Biochemist: The target is a haloacid dehalogenase domain protein hydrolase, type 3, from Pelosinus fermentans: MLNMEAYRLKKVIAVGDFENDIEMLQLADCGVAPANAQEDVKKIADRVSVSNDDDVIHDIIYRIMPTLL

The starting nanobody, numbered sequentially rather than by an antibody scheme, is: QVQLVETGGGLVQAGGSLRLSCATSGFPPSPSTSGWYRQAPGKERELVASIVREMELQYADSVKGRFTISRDNAKNTISLEMNSLKPDDTAVYYCNIVQTYEKLRWNWGQGTQVTVSS

Modelled complex:
Amino acid sequence: MLNMEAYRLKKVIAVGDFENDIEMLQLADCGVAPANAQEDVKKIADRVSVSNDDDVIHDIIYRIMPTLL
Amino acid sequence: QVQLVETGGGLVQAGGSLRLSCATSGFPPSPSTSGWYRQAPGKERELVASIVREMELQYADSVKGRFTISRDNAKNTISLEMNSLKPDDTAVYYCNIVQTYEKLRWNWGQGTQVTVSS
């Protein structure tokens, strides 16, 4: 098994919406999928945000960031 | 990883002013988002003010007109000027910086206590 702790990016929020983003989302400390992401992507994300047309960064700053340690 | 140290908190009477400072080890590559958050006892942490992508200022409704966020790249600092303080502003204040490209990195500092007496 690869050393997942050494590979993991610390204190990272990753945003992804398509199948090829799944690994990135799983390795981040907080994986965020926009509301219009593929269903499989939303299923594995830690959080689901607004549609990527509706300012995901704003949602992260106002709603998601306050919940992160 | 960016290191963050908040200073400038203290005890102040209602109507008073404080200026908080956040010393950073350096800003991440542009674009980044700087912010101040606060957490009162028993409450969730909330956004107070931010500079989104180094350009757009955002404030919580409860602080608009009273607080001003600013960033000084030469001094590696983020500041929060707080005027007309109210007891409801009592909280621990935290700064952070988030790189706003594909992978957003965040850190919390230890925070600085602001106490506003009536």

How does it sit?

Structural biologist: All structures and outcomes here are computed predictions, not measurements. In CDR3, Leu104 and Trp106 form backbone hydrogen bonds with a target strand at Ile13 and Lys11. Framework residues Tyr37, Arg45 and Leu47 cover the target's helical Ile61, Tyr62, Met65 and Pro66. Each candidate is compared with the template, the best design so far.

Biochemist: What does Q58I+V98L do?

Structural biologist: Predicted affinity increases. In CDR2, Ile58 trades glutamine's hydrogen bonds to target His58 and Tyr62 for nonpolar contact with both. In CDR3, the longer Leu98 keeps valine's contact with target Met65. Either substitution could be responsible, and both enter the template.

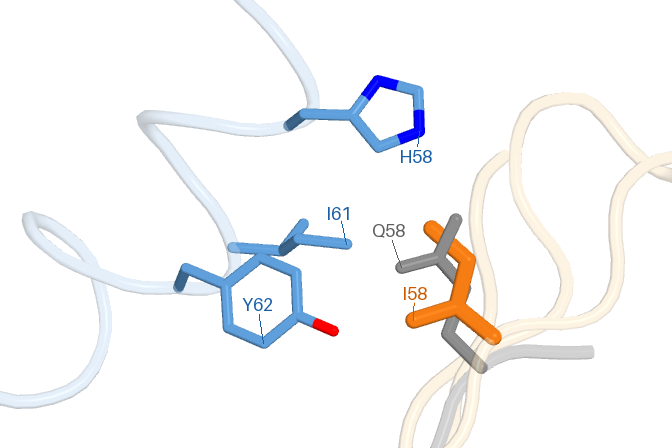
Q58I beside target His58, Ile61 and Tyr62, with the old side chain gray, the new one orange and target residues blue. Throughout, dashed lines are the polar contacts of just the one model drawn; the description keeps to bonds found in a majority of the models.

Biochemist: And T33Y+R105V?

Structural biologist: That candidate is predicted to bind worse. In CDR1, Tyr33 leans on target Ile61, which threonine only grazed, while CDR3 position 105 switches from target Val12 to Lys10. These contacts don't reveal which substitution costs.

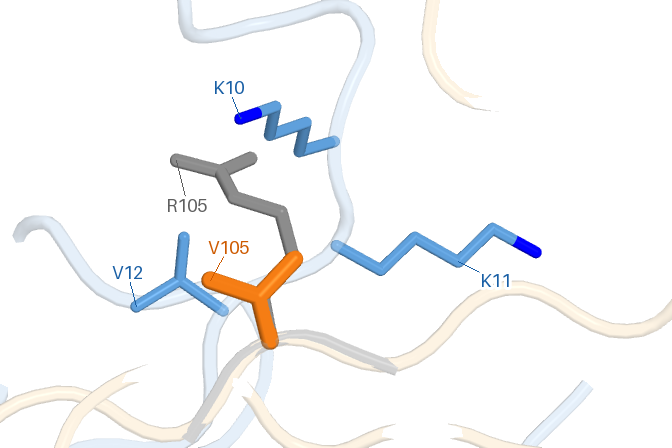
R105V near target Lys10, Lys11 and Val12.

Biochemist: What about W106F?

Structural biologist: Predicted binding is improved. Phenylalanine loses tryptophan's hydrogen bond to the target's Leu69 backbone and its contacts with Val12 and Asp29, but keeps the strand pairing and still nestles among Lys11, Ile13, Met65 and Leu68. The smaller ring probably fits this largely hydrophobic site more easily. It joins the template.

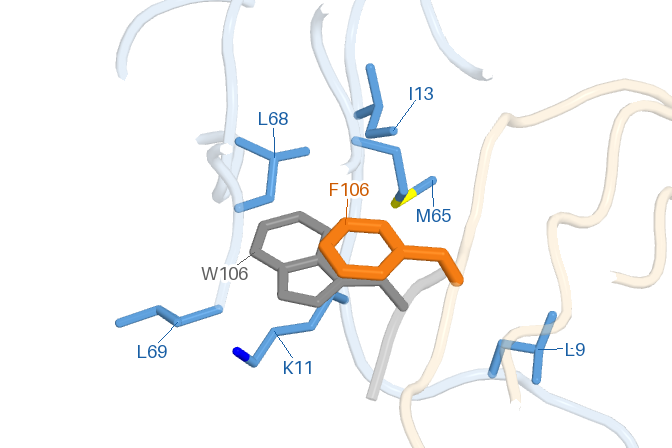
W106F among target Lys11, Ile13, Met65 and Leu68, with the old binder overlaid on the new pose.

Biochemist: How does T33F+R53F fare?

Structural biologist: It is expected to be a much weaker binder. Phe33 touches target Ile61, as threonine did. In CDR2, Arg53 had a salt bridge to target Asp55 and lay against Ile57, whereas Phe53 finds no lasting partner. Lost charge pairing and added bulk at 33 are both plausible causes.

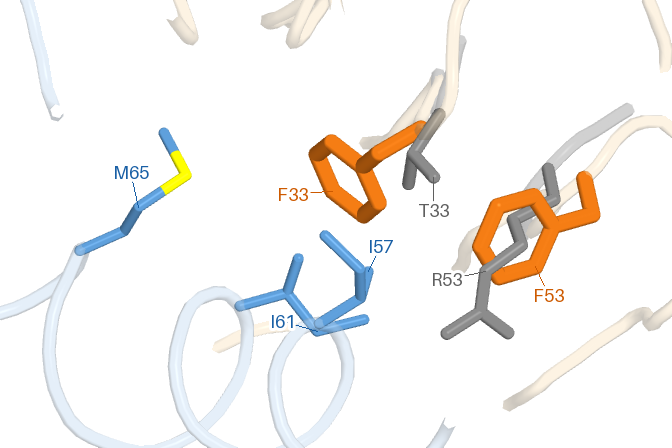
T33F+R53F near target Ile57, Ile61 and Met65, with the old binder overlaid on the new pose.

Biochemist: And E56S+Q99I?

Structural biologist: Predicted affinity decreases sharply. Ser56 in CDR2 loses glutamate's hydrogen bond to target His58. Ile99 in CDR3 settles against target Leu9, which glutamine only brushed, but binder Pro28 loses that leucine. I can't separate the effects.

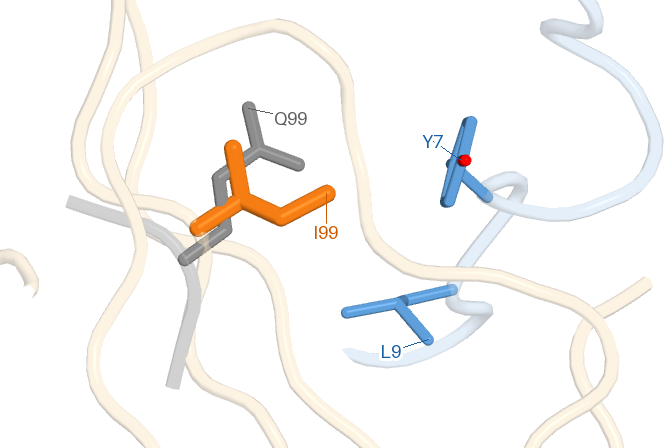
Q99I near target Tyr7 and Leu9.

Biochemist: What does R105V do alone?

Structural biologist: Predicted binding is essentially unchanged. Arginine touched target Arg8, Leu9 and Val12, while valine touches Lys10. Relief from repulsion with Arg8 may offset the lost contacts. The template keeps arginine.

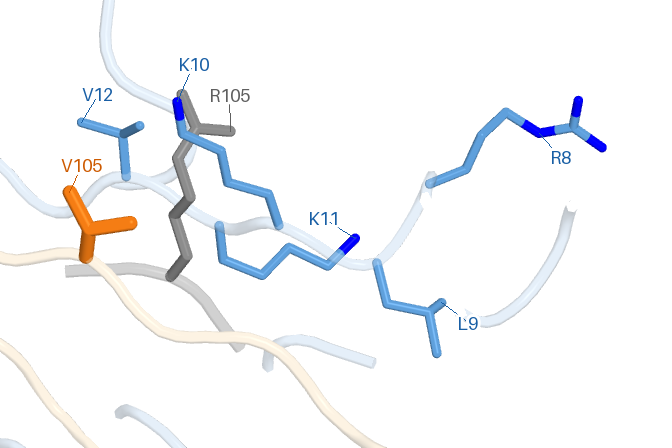
R105V beside the target stretch from Arg8 to Val12.

Biochemist: And T33Y alone?

Structural biologist: It is predicted to bind far more weakly. Tyrosine reaches target Ile57 as well as Ile61, but binder Val52 and Arg53 lose their contacts with those isoleucines. The ring seems to displace its neighbors.

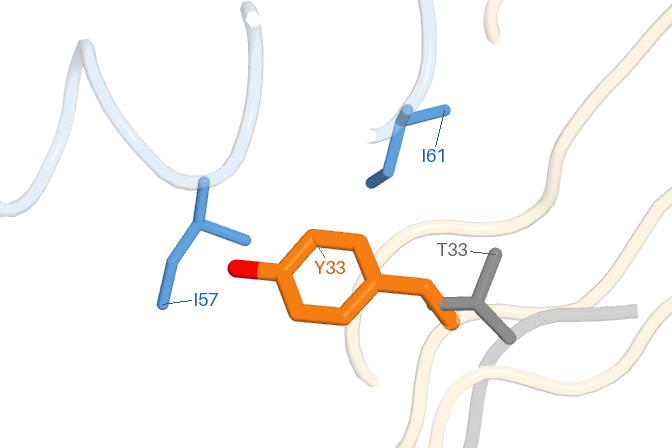
T33Y beside target Ile57 and Ile61.

Biochemist: What about T100E+R105V?

Structural biologist: This candidate is predicted to bind more tightly. Glu100 in CDR3 largely gives up threonine's contact with target Ile57, Val105 again leaves Arg8 for Lys10, and binder Lys103 gains target Val12 and Met24. Since R105V alone was neutral, T100E appears to matter, perhaps only in combination, though no direct contact explains why. Both carry forward.

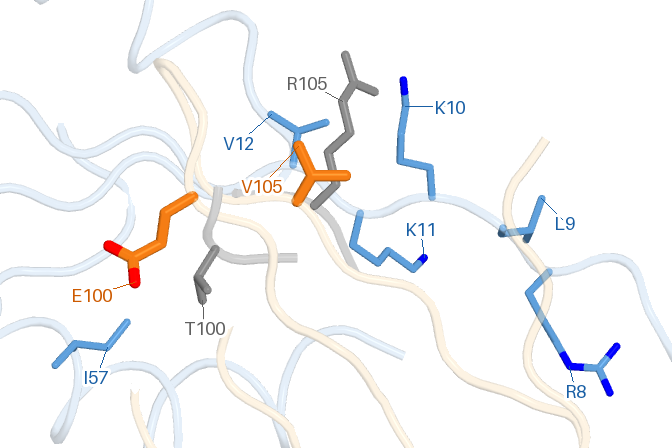
T100E+R105V with target Ile57 and the stretch from Arg8 to Val12.

Biochemist: How about T33S+N96Q?

Structural biologist: Predicted binding is greatly reduced. Ser33 and Gln96, at the base of CDR3, draw closer to target Ile61 and Met65 respectively. However, binder Arg53 loses target Ile57, and Leu104 shifts from Ile60 to Ile57. The new contacts may disturb the surrounding fit.

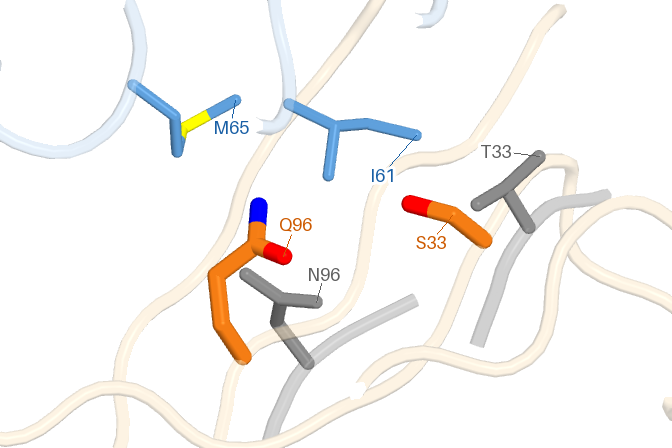
T33S+N96Q near target Ile61 and Met65.

Biochemist: What does the reversion I58Q do?

Structural biologist: Predicted affinity stays about level. Glutamine touches target His58 and hydrogen-bonds to Tyr62, where isoleucine offered nonpolar contact. Either chemistry seems acceptable, hinting that V98L drove the earlier gain. Ile58 stays.

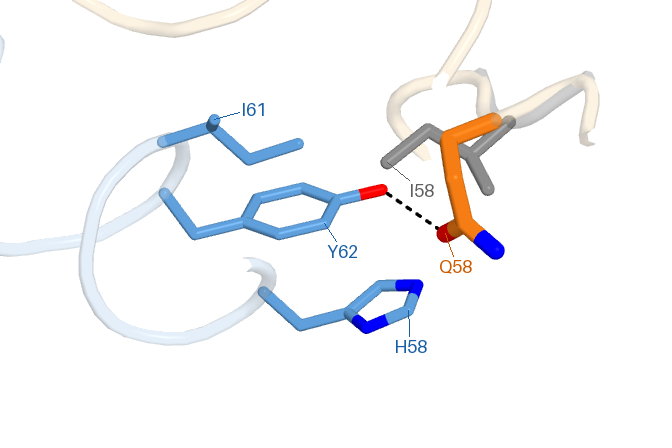
I58Q beside target His58, Ile61 and Tyr62.

Biochemist: And Y59E+N107S?

Structural biologist: It is predicted to bind about as well, so the template stands. CDR2 position 59 hardly reaches target Tyr62 with either side chain. Ser107 in CDR3 adds a hydrogen bond to the target's Leu9 backbone, where asparagine only skimmed the loop, without evident benefit.

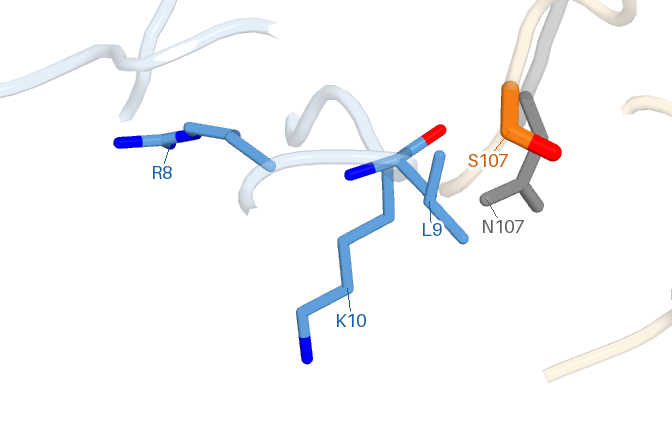
N107S near target Arg8, Leu9 and Lys10.

Biochemist: What about N96Y+F106Q?

Structural biologist: Expect a far weaker binder. Tyr96 gains contact with target Met65. Gln106 keeps the strand pairing and hydrogen-bonds to the target's Lys10 backbone, but loses Ile13 and Leu68. A polar amide probably replaces the ring poorly, though Tyr96 may contribute too.

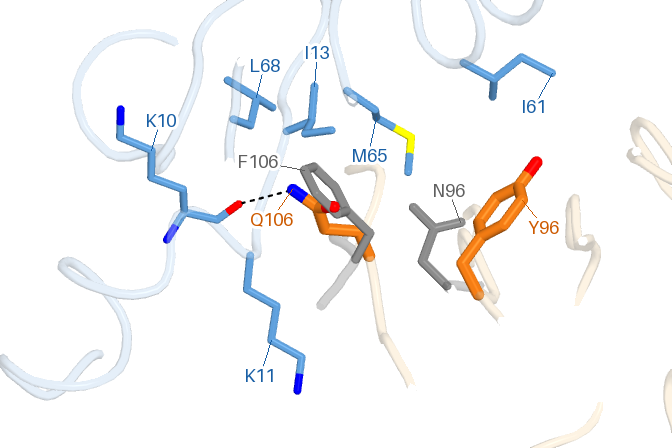
N96Y+F106Q near target Lys10, Lys11, Ile13, Met65 and Leu68.

Biochemist: And N96D+L98V?

Structural biologist: Predicted affinity decreases steeply, with little change in contacts. Asp96 remains at the fringe of target Met65, and Val98 still touches it. A charge beside that hydrophobic side chain, shorter reach at 98, or both could be responsible.

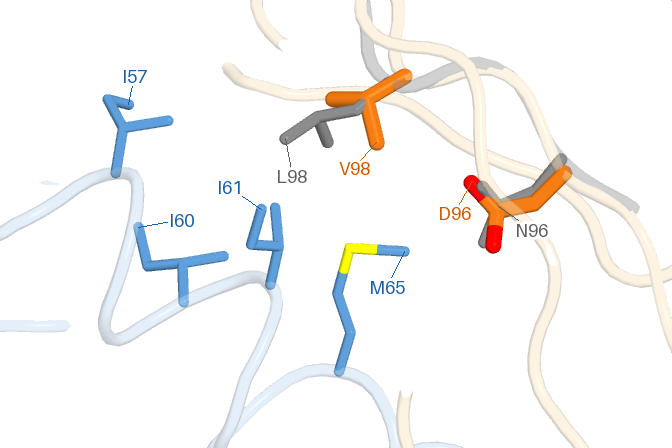
N96D+L98V near target Ile57, Ile60, Ile61 and Met65.

Biochemist: How does E56S+K103L fare?

Structural biologist: Predicted binding is roughly unchanged, and neither is kept. Ser56 again loses the hydrogen bond to target His58, while Leu103 keeps lysine's contacts with target Val12 and Met24 and adds Ala14. Either that bond is dispensable, implicating Q99I earlier, or leucine compensates.

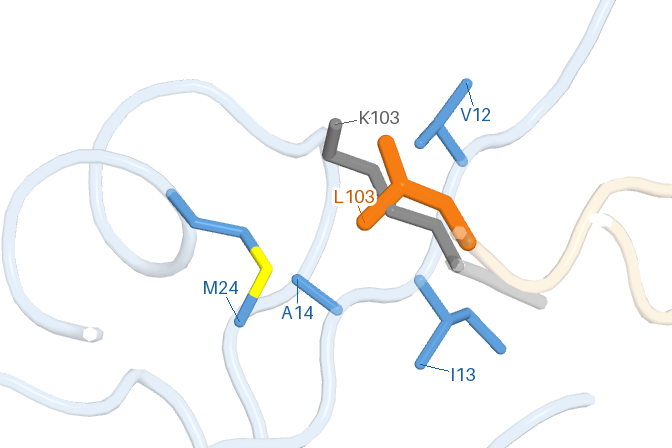
K103L beside target Val12, Ala14 and Met24.

Biochemist: What about R53E+F106W?

Structural biologist: This one is predicted to bind much worse. Glu53 loses arginine's salt bridge, in this template with target Asp54, and puts a like charge in its place. Trp106 regains its broader contacts, including target Asp29 and Leu69, but was already the less favored ring. Both may cost.

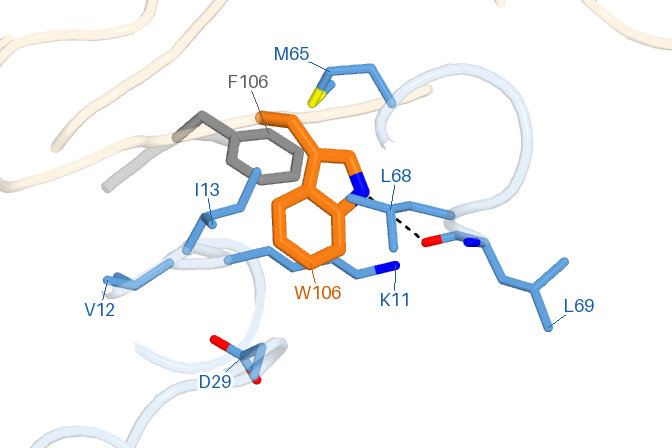
F106W among target Lys11, Ile13, Asp29, Met65, Leu68 and Leu69.

Biochemist: And R53M+L104E?

Structural biologist: Predicted binding is severely reduced, and the binder shifts position. Met53 loses target Asp54 and Ile57. Glu104 abandons leucine's backbone bond to target Ile13 and its hydrophobic seat between Ile13 and Ile60, moving to Lys10 and Val12. That seat probably disfavors a charge, although the lost salt bridge confounds the comparison.

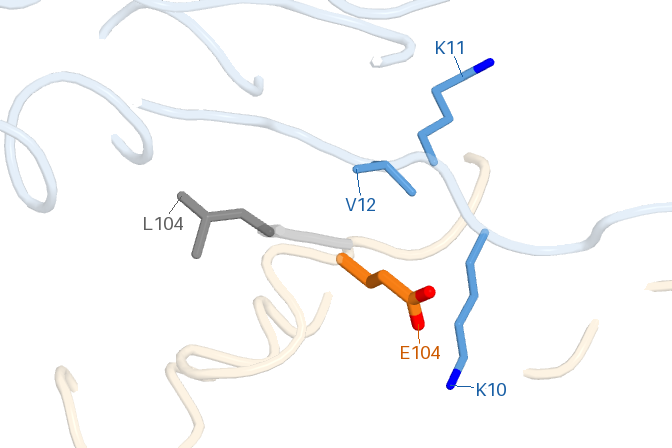
L104E near target Lys10, Lys11 and Val12, with the old binder overlaid on the new pose.

Biochemist: What does E56R+L104V do?

Structural biologist: There is a large decrease in predicted affinity. Arg56 loses the hydrogen bond to target His58. Val104 retains leucine's backbone pairing and contacts with target Ile13 and Ile60. It may fill the space less well, or the charge reversal may hurt, but the contacts don't settle it.

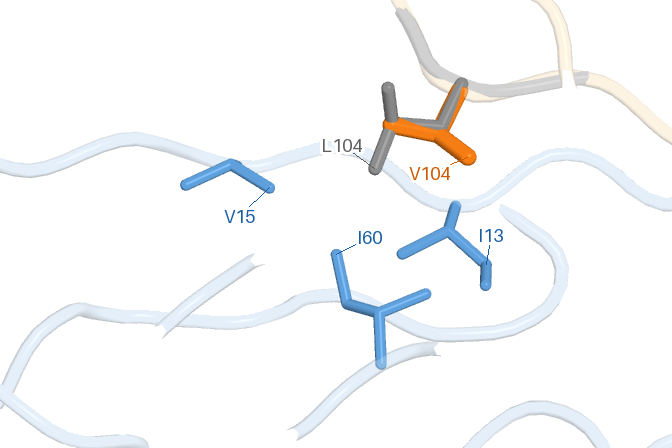
L104V beside target Ile13, Val15 and Ile60.

Biochemist: How about N96L?

Structural biologist: It is predicted to bind more weakly. Leucine engages target Met65 more than asparagine did, but the binder shifts, with Leu98 losing Met65 and Arg53 losing target Ile57. Leu96 appears to compete with Leu98.

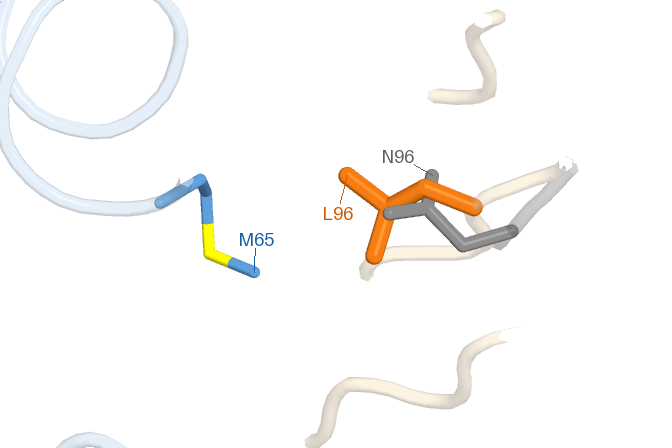
N96L beside target Met65.

Biochemist: And F106H?

Structural biologist: Predicted affinity decreases greatly. Histidine keeps the strand pairing and the same target neighbors, Lys11, Ile13, Met65 and Leu68. Polarity is the likely problem, since an imidazole pays more than a phenyl ring to leave water.

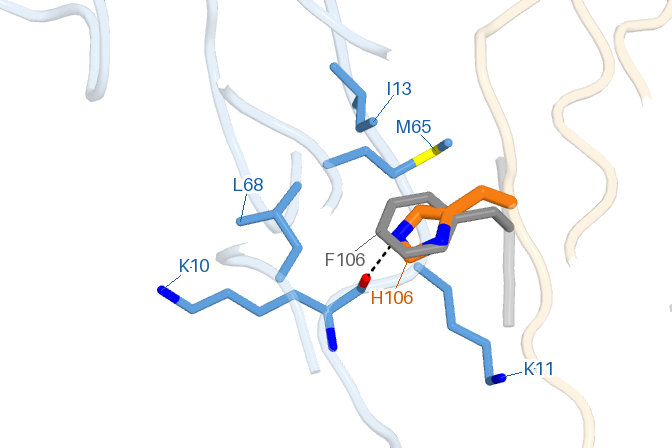
F106H among target Lys11, Ile13, Met65 and Leu68.

Biochemist: Which design comes out best overall?

Structural biologist: The one carrying Q58I+V98L+T100E+R105V+W106F. It is predicted to bind far better than the start, with moderate confidence in the modelled interface.

Its sequence is: QVQLVETGGGLVQAGGSLRLSCATSGFPPSPSTSGWYRQAPGKERELVASIVREMELIYADSVKGRFTISRDNAKNTISLEMNSLKPDDTAVYYCNILQEYEKLVFNWGQGTQVTVSS

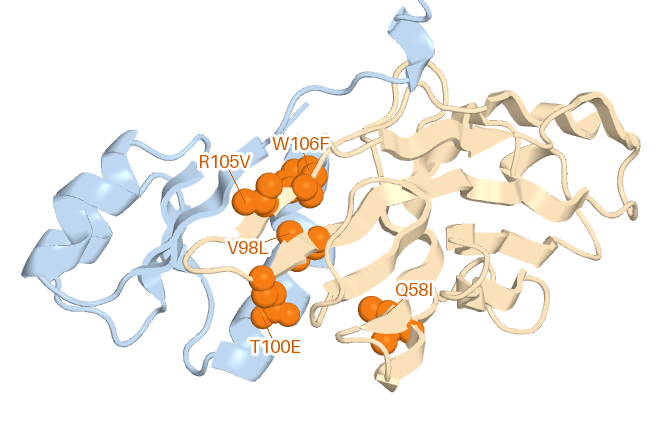
The final complex, with the target pale blue, the binder pale orange and side chains that differ from the start as orange spheres.

Biochemist: So what does this target want?

Structural biologist: The predictions favor a CDR3 that pairs with the target strand and covers the adjacent hydrophobic surface. The clearest preference is phenylalanine at binder position 106, over tryptophan or histidine. With less direct evidence, they favor Leu104 against target Ile13 and Ile60, Leu98 against Met65, Arg53 near the target's aspartates, and Glu100 together with Val105. Framework Tyr37, Arg45 and Leu47 cover the helical face but were never varied. Binder position 58 accepts isoleucine or glutamine, and 59, 103 and 107 look tolerant in the pairs tried.

The predictions argue against polar side chains at binder position 106, a charge at 104, bulky rings at 33, and replacing Asn96. Extra contacts often bring no predicted gain, especially when they displace those a neighbor already makes.